Redesigning a nanobody against a Clostridium putative acetyltransferase

The target is a putative acetyltransferase from Clostridium, possibly a single domain of it: MVNLKEGNHKFYLGDNEEDMKAVVTYVDGGEDTIILNHTYVSKELRGQNIGAQLVKKVVDFARENDKKVIPQCWFAEDEFNAHKEYQDVLYK

The starting nanobody, numbered sequentially rather than by an antibody scheme: QLQLVESGGGLVQAGGSLRLSCTASGSDVEFGWFRQGPGKEREFVAVIGDREPLVYYVDSVKGRFTISRDNAKNTLYLQMNSLKSEDTAVYYCAAPGNMYIVDQYWGKGTRVTVSS

Co-folded model of the target and the binder:
């Protein structure tokens, strides 16, 4: 499990929010809803399951804060489809 | 640079219909409609995911509003039927920002006023 940092509406790997090698972002959707709208993993980090860990971090955050997640980006959608244990926070 | 331009807002009586449009200049994969009513925080209305047919609606508009996209015109639509006074808001078209900016790209908004 890589050590993800928390930023403003994001979780990431990198020195700071101006030099991120991998990131997941979300926006507030209202009514205890967040929209996972972007994921990025630099080419040098691909094949290390970093994208999956980023989505999991958002899922864990949503559980801790009683939020539901809209997986707007395709990678997040695929992760939610592949993980039955994420369905508790999936926006229906 | 991505720019989003909304149109189609106006004054309409309760029960009426409006069709909002948003045209994007540039390449984009995700669109959504948000709104901000008087004294309220901005909320999502309808969001299209990267791939069809993934669409999400806020509960208060399900069955009344339909989001759609015309890829040839790079235009997002929101068909609003059976309008209610609580639908009065400024409606914004939005797309995700880049990885170094957390904010979404937003249009200027188009005002919808539903009178009883």

Every structure and binding effect here is a computer prediction, not a measurement.

1. The first design changes the binder's Phe31 to Leu, Arg51 to Tyr and Tyr56 to Leu. Phe31 grazes target Gln72, Arg51 lies on target Trp74 and forms salt bridges with Glu77 and Asp78, and Tyr56 covers target Ile70 and Pro71. Once these changes are introduced, the nanobody becomes a far weaker predicted binder. No reliable pose emerges, so the loss of charge pairing is only one suspect. The starting nanobody remains the parent sequence.

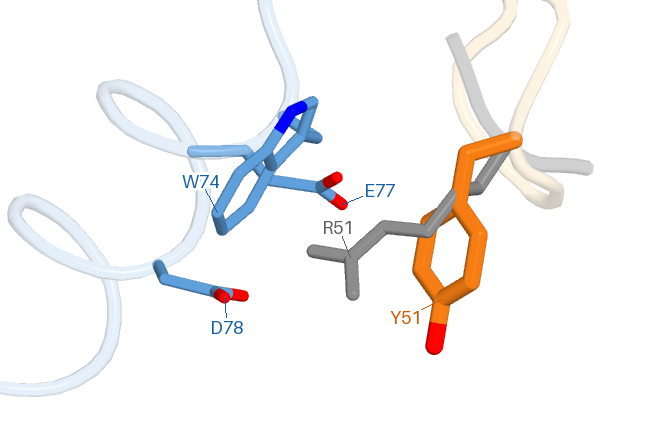
Arg51 to Tyr, with the variant laid onto the earlier pose, shows the old side chain in gray, the new in orange, and target Trp74, Glu77 and Asp78 in blue. Each close-up shows one of several predicted models, with close polar atoms joined by dashes; the description keeps to bonds found in a majority of the models.

2. Leu54, which rests against target Glu77, goes to Arg, and Gln104, against target Val27, goes to Phe. On evaluation, this design is predicted to bind more strongly than the parent sequence, and replaces it. Arg54 adds a salt bridge to Glu77, Phe104 stays on Val27, and binder Phe31 settles against target Gln72. Both changes plausibly help, matching a base to an acid and a nonpolar ring to a valine.

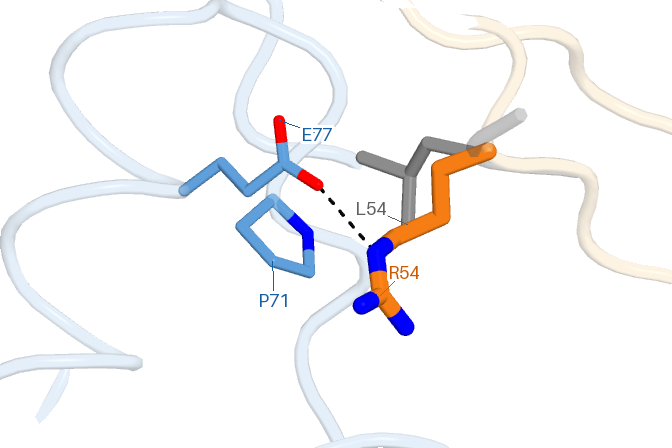
Leu54 to Arg is shown with target Pro71 and Glu77.

3. Next come Val47 to Phe, Asp50 to Met and Met99 to Leu. Val47 touches target Gln72, while Asp50 hydrogen-bonds to the backbone of target Gln72 and Trp74. Met99 contacts target Lys10, Met20, Val23 and Tyr40. Benchmarked against the parent sequence, this design ranks far lower for predicted binding. It has no trustworthy pose to inspect, although Met could hardly reproduce the side-chain hydrogen bonding of Asp.

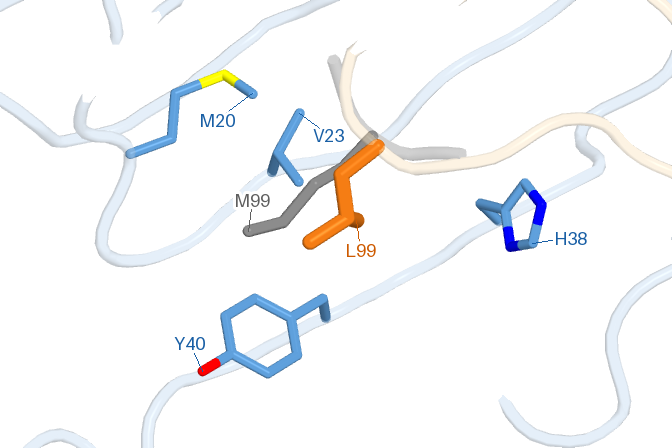
Met99 to Leu is shown with target Met20, Val23, His38 and Tyr40.

4. Gly49, just brushing target Gln72, becomes Arg, and Arg51, on target Trp74, Glu77 and Asp78, becomes Ser. The pair is worth a look because it impairs predicted binding. Arg49 makes its own salt bridge to Glu77, but Ser51 holds no lasting contact, and binder Asp50 loses its backbone pairing with Gln72. Relocating the positive charge apparently cannot replace the original loop arrangement.

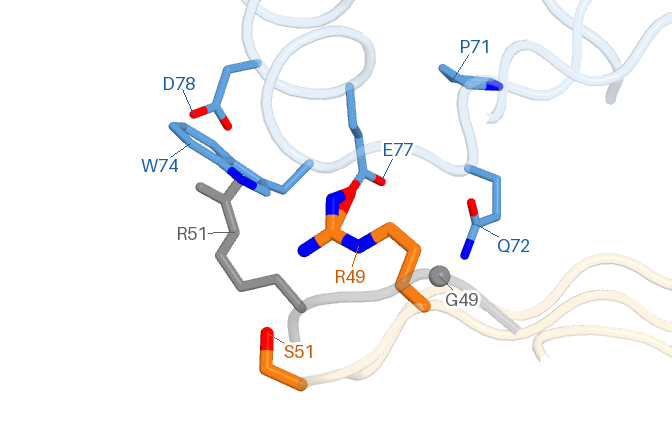
Gly49 to Arg and Arg51 to Ser appear with target Gln72, Trp74, Glu77 and Asp78.

5. Here Phe31 goes to Met and Asp50 to Val. Phe31 leans on target Gln72, and Asp50 runs along target Gln72, Cys73 and Trp74. The computed call is worse. Met31 hardly reaches Gln72, and Val50 gives up all of the aspartate's contacts. The lost hydrogen bonds are the likelier cause, though the changes are not separated.

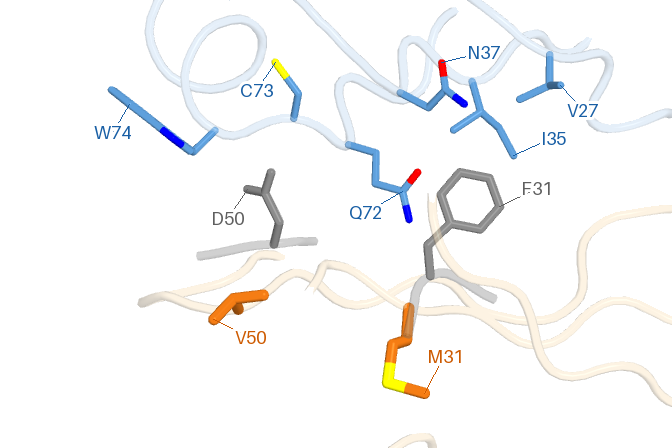
Asp50 to Val and Phe31 to Met appear with target Asn37, Gln72, Cys73 and Trp74.

6. Gly49, at the edge of target Gln72, changes to Asn, and Tyr56, over target Ile70 and Pro71, to Met. With both introduced, the nanobody becomes a much weaker binder in the model. The pose is too uncertain to explain why; the loop may need glycine's flexibility, or the nonpolar patch may prefer a flat ring.

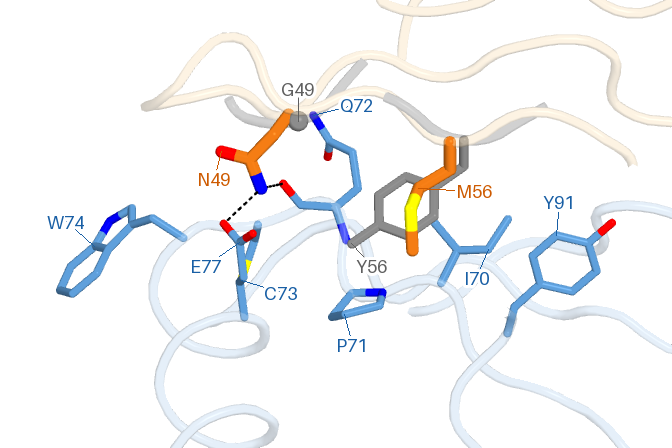
Tyr56 to Met and Gly49 to Asn appear with target Ile70, Pro71, Gln72 and Tyr91.

7. This design takes Glu30 to Leu and Met99 to Tyr. Glu30 has no stable partner, while Met99 lies among target Met20, Val23 and Tyr40, its backbone bonded to target Lys10. When evaluated, it is predicted to bind more strongly, and becomes the parent sequence. Tyr99 loses the Lys10 bond but extends its packing to target His38, and binder Tyr100 reaches target Glu17. The broader ring may fill this surface better, though Leu30, still without a partner, could help by removing charge near an acidic target.

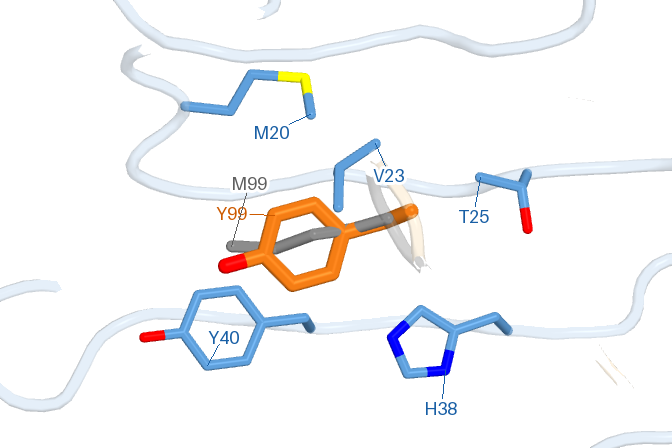
Met99 to Tyr is shown with target Met20, Val23, His38 and Tyr40.

8. Now Asp50 goes to Tyr, Tyr56 to Leu and Tyr99 to Leu. Asp50 grips target Gln72 through Trp74, Tyr56 covers target Ile70, Pro71 and Tyr91, and Tyr99 spans target Met20, Val23, His38 and Tyr40. Set against the parent sequence, the design ranks far lower for predicted binding. Tyr50 still packs and its backbone bonds to target Glu77, but the original hydrogen bonds vanish. Leu56 loses Pro71 and Leu99 loses Met20. Packing alone seems a poor substitute for the polar fit, though any of the changes may contribute.

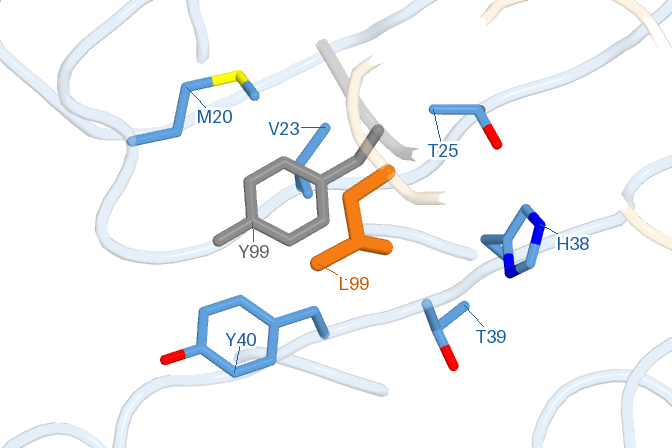
Tyr99 to Leu is shown with target Met20, Val23, His38 and Tyr40.

9. Phe31, on target Gln72, becomes Met, and Val102, on target Asn8 and His9, becomes Thr. This pair merits a look because it leaves predicted binding about where it was. Met31 keeps the Gln72 contact and Thr102 moves to target Thr25. Small gains and losses elsewhere may cancel, and the parent sequence stays.

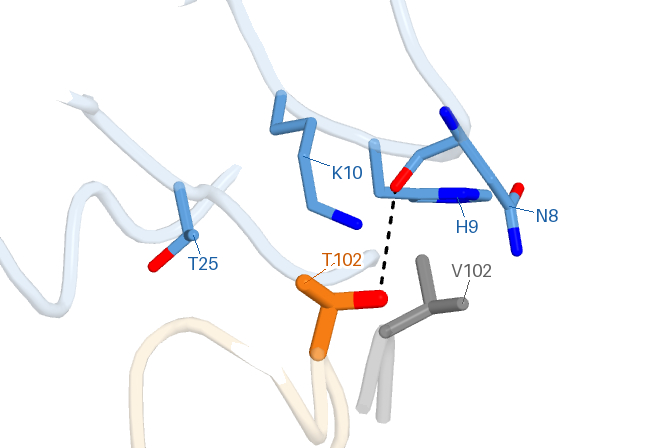
Val102 to Thr is shown with target Asn8, His9, Lys10 and Thr25.

10. The changes are Val55 to Thr, Pro96 to Leu and Val102 to Thr. Val55 makes no persistent contact, Pro96 skims target Asn37, and Val102 touches target Asn8 and His9. The computed call is better, making this the parent sequence. Leu96 packs against target His38, Thr55 stays unengaged, and Thr102 only brushes target Lys10 and Thr25. Binder Arg51 gains bonds to target Trp74 and Glu77, and binder Phe34 reaches target Val27, although binder Tyr99 leaves target Val23 and His38. Leucine's longer reach is an attractive explanation, but it is not tested alone.

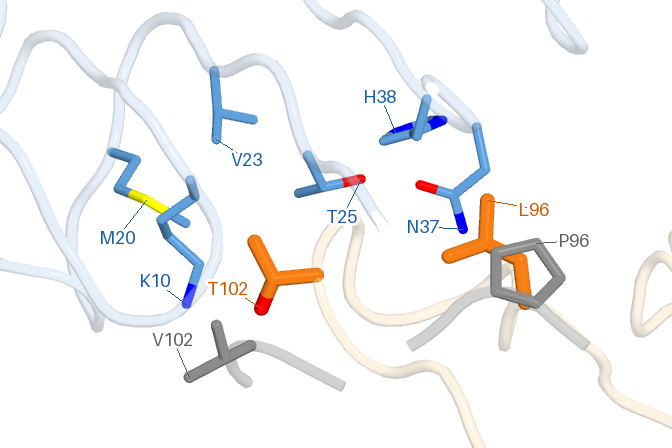
Val102 to Thr and Pro96 to Leu, with the old binder laid onto the new pose, appear beside target Lys10, Thr25, Asn37 and His38.

11. Asp28, which has no regular target contact, goes to Thr, and Phe31, on target Gln72, to Met. Once these are in, the nanobody becomes a far weaker predicted binder. Neither new residue holds the target, the pose shifts, and binder Phe44 loses its backbone pairing with target Gly29. Since Met31 is tolerated in design 9, either Asp28 matters indirectly or the newer parent sequence depends more on Phe31.

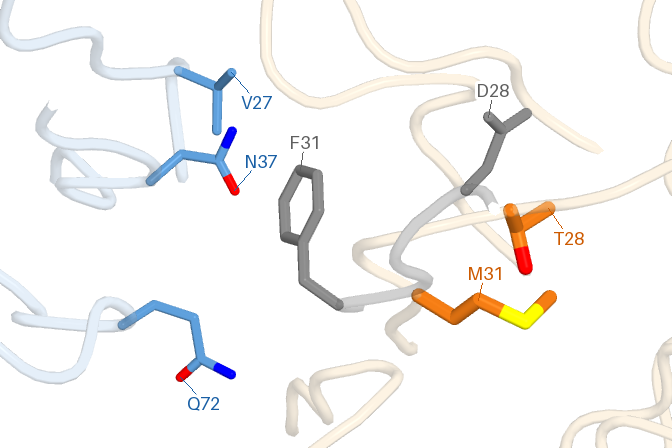
Phe31 to Met and Asp28 to Thr appear with target Val27, Asn37 and Gln72.

12. Gly49 changes to Thr and Asp50 to Val. The glycine grazes target Gln72, and the aspartate hydrogen-bonds to target Gln72 and Trp74. Evaluation predicts weaker binding than the parent sequence. Thr49 gains a hydrogen bond to target Glu77, but Val50 makes only glancing contact, and binder Arg51 loses its bonds to Trp74 and Glu77. Asp50 may therefore help position its neighbor as well as hold the target.

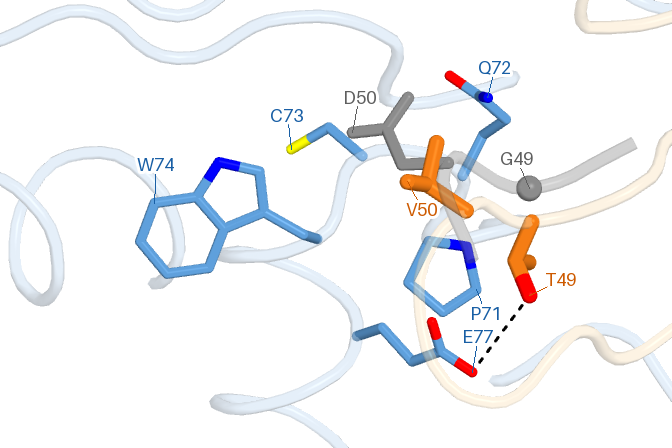
Asp50 to Val and Gly49 to Thr appear with target Gln72, Cys73, Trp74 and Glu77.

13. This design combines Asp28 to Thr with Asp50 to Val. Asp28 has no settled partner, whereas Asp50 holds target Gln72 through Trp74. Compared with the parent sequence, it ranks far lower for predicted binding. Val50 scarcely meets Gln72, Thr28 remains unengaged, and the pose shifts. Both designs carrying Thr28 move and fall sharply, suggesting that Asp28 supports the binding conformation in a way its contacts do not reveal.

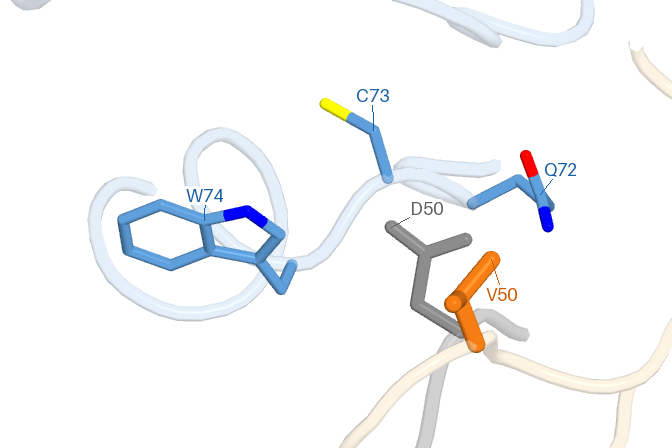
Asp50 to Val is shown with target Gln72, Cys73 and Trp74.

14. Phe31, against target Gln72, goes to Met, and Gly97, without a lasting contact, to Pro. The combination deserves a look because it impairs modelled binding. Met31 still meets Gln72 and Pro97 finds no partner, while binder Phe34 loses target Val27 and binder Arg51 its bond to target Trp74. Proline may constrain the loop unfavorably, but Met31 could share the blame.

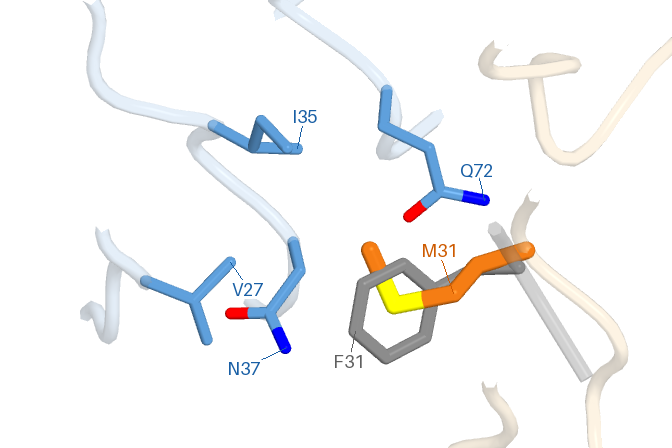
Phe31 to Met is shown with target Val27, Ile35, Asn37 and Gln72.

15. Ile101, resting on target Tyr40, becomes Arg, and Thr102, lightly touching target Lys10 and Thr25, becomes Asp. The computed call is no real difference, so the parent sequence stays. Arg101 lies against target Glu18 and hydrogen-bonds to its backbone, while Asp102 sits on Thr25. This loop seems able to trade one contact for another.

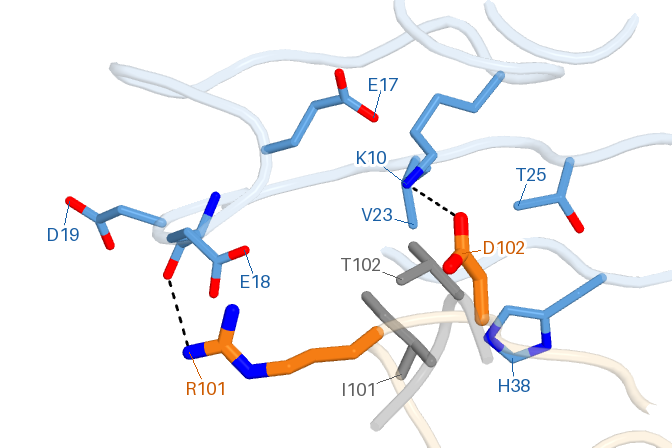
Ile101 to Arg and Thr102 to Asp appear with target Lys10, Glu18 and Thr25.

16. Tyr100, by now without a consistent contact, changes to Ala, and Ile101, on target Tyr40, to Asp. With these introduced, the nanobody is predicted to be neither a tighter nor a weaker binder, and the parent sequence is kept. Neither new residue engages the target, but binder Thr102 gains a hydrogen bond to target Lys10. Either that compensates or the old side chains contribute little.

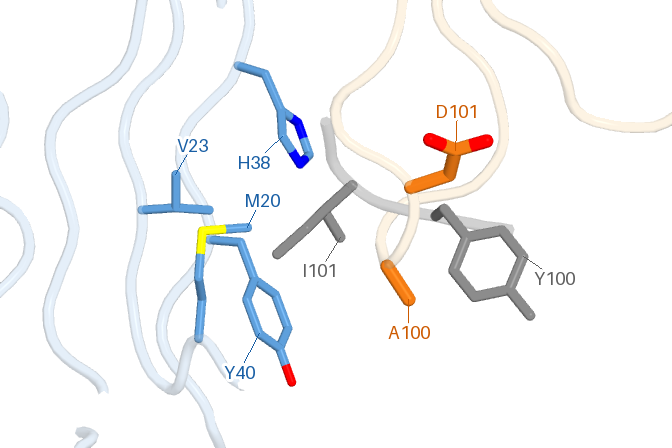
Ile101 to Asp and Tyr100 to Ala appear with target Met20, Val23, His38 and Tyr40.

17. Phe31 goes to Tyr, Arg54 to Phe and Phe104 to Leu. The old residues touch target Gln72, Glu77 and Val27 respectively, Arg54 through a salt bridge. On evaluation, this design is expected to bind more weakly than the parent sequence. Each replacement keeps its partner, but the salt bridge is gone and binder Phe34 loses Val27. The lost charge pair is a likely cause, consistent with design 2, though position 104 changes in both.

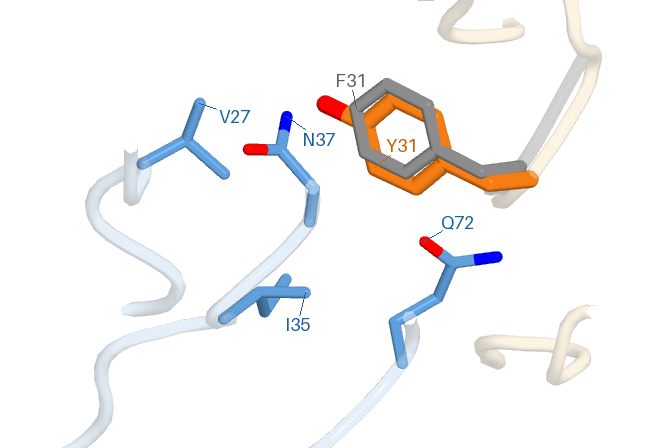
Phe31 to Tyr is shown with target Val27, Ile35, Asn37 and Gln72.

The best overall is design 10, which carries Glu30 to Leu, Leu54 to Arg, Val55 to Thr, Pro96 to Leu, Met99 to Tyr, Val102 to Thr and Gln104 to Phe. Its predicted binding is far better than that of the starting nanobody, and its interface is modelled with moderate confidence.

Its sequence is: QLQLVESGGGLVQAGGSLRLSCTASGSDVLFGWFRQGPGKEREFVAVIGDREPRTYYVDSVKGRFTISRDNAKNTLYLQMNSLKSEDTAVYYCAALGNYYITDFYWGKGTRVTVSS

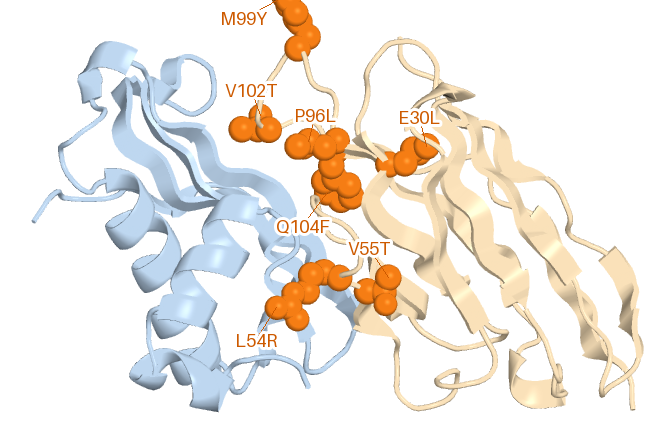
The final complex shows the target in pale blue and the binder in pale orange, with side chains that differ from the start as orange spheres.

Above all, the predictions favor a close polar fit to target Gln72 through Asp78. Binder Asp50 hydrogen-bonds to the target backbone there, while Arg51 and Arg54 supply positive charge for the acidic helix bearing target Glu77 and Asp78. Around this they favor substantial nonpolar or aromatic side chains: Tyr56 on target Ile70, Pro71 and Tyr91, Phe104 on target Val27, Leu96 on target His38, and Phe31 on target Gln72. Binder Phe34 and Val47 add packing on target Ile35, and Phe44, never varied, pairs its backbone with target Gly29. Binder Tyr99 arrives with a predicted gain but later sheds contacts, and positions 100 to 102 tolerate quite different side chains.

In the binder, the predictions argue against putting a hydrophobic residue at position 50, removing either arginine, swapping Tyr56 for an aliphatic side chain, or enlarging Gly49. Asp28 and Gly97 also look best left alone, despite making no stable target contact. Every design alters several residues at once, so each of these preferences remains an inference.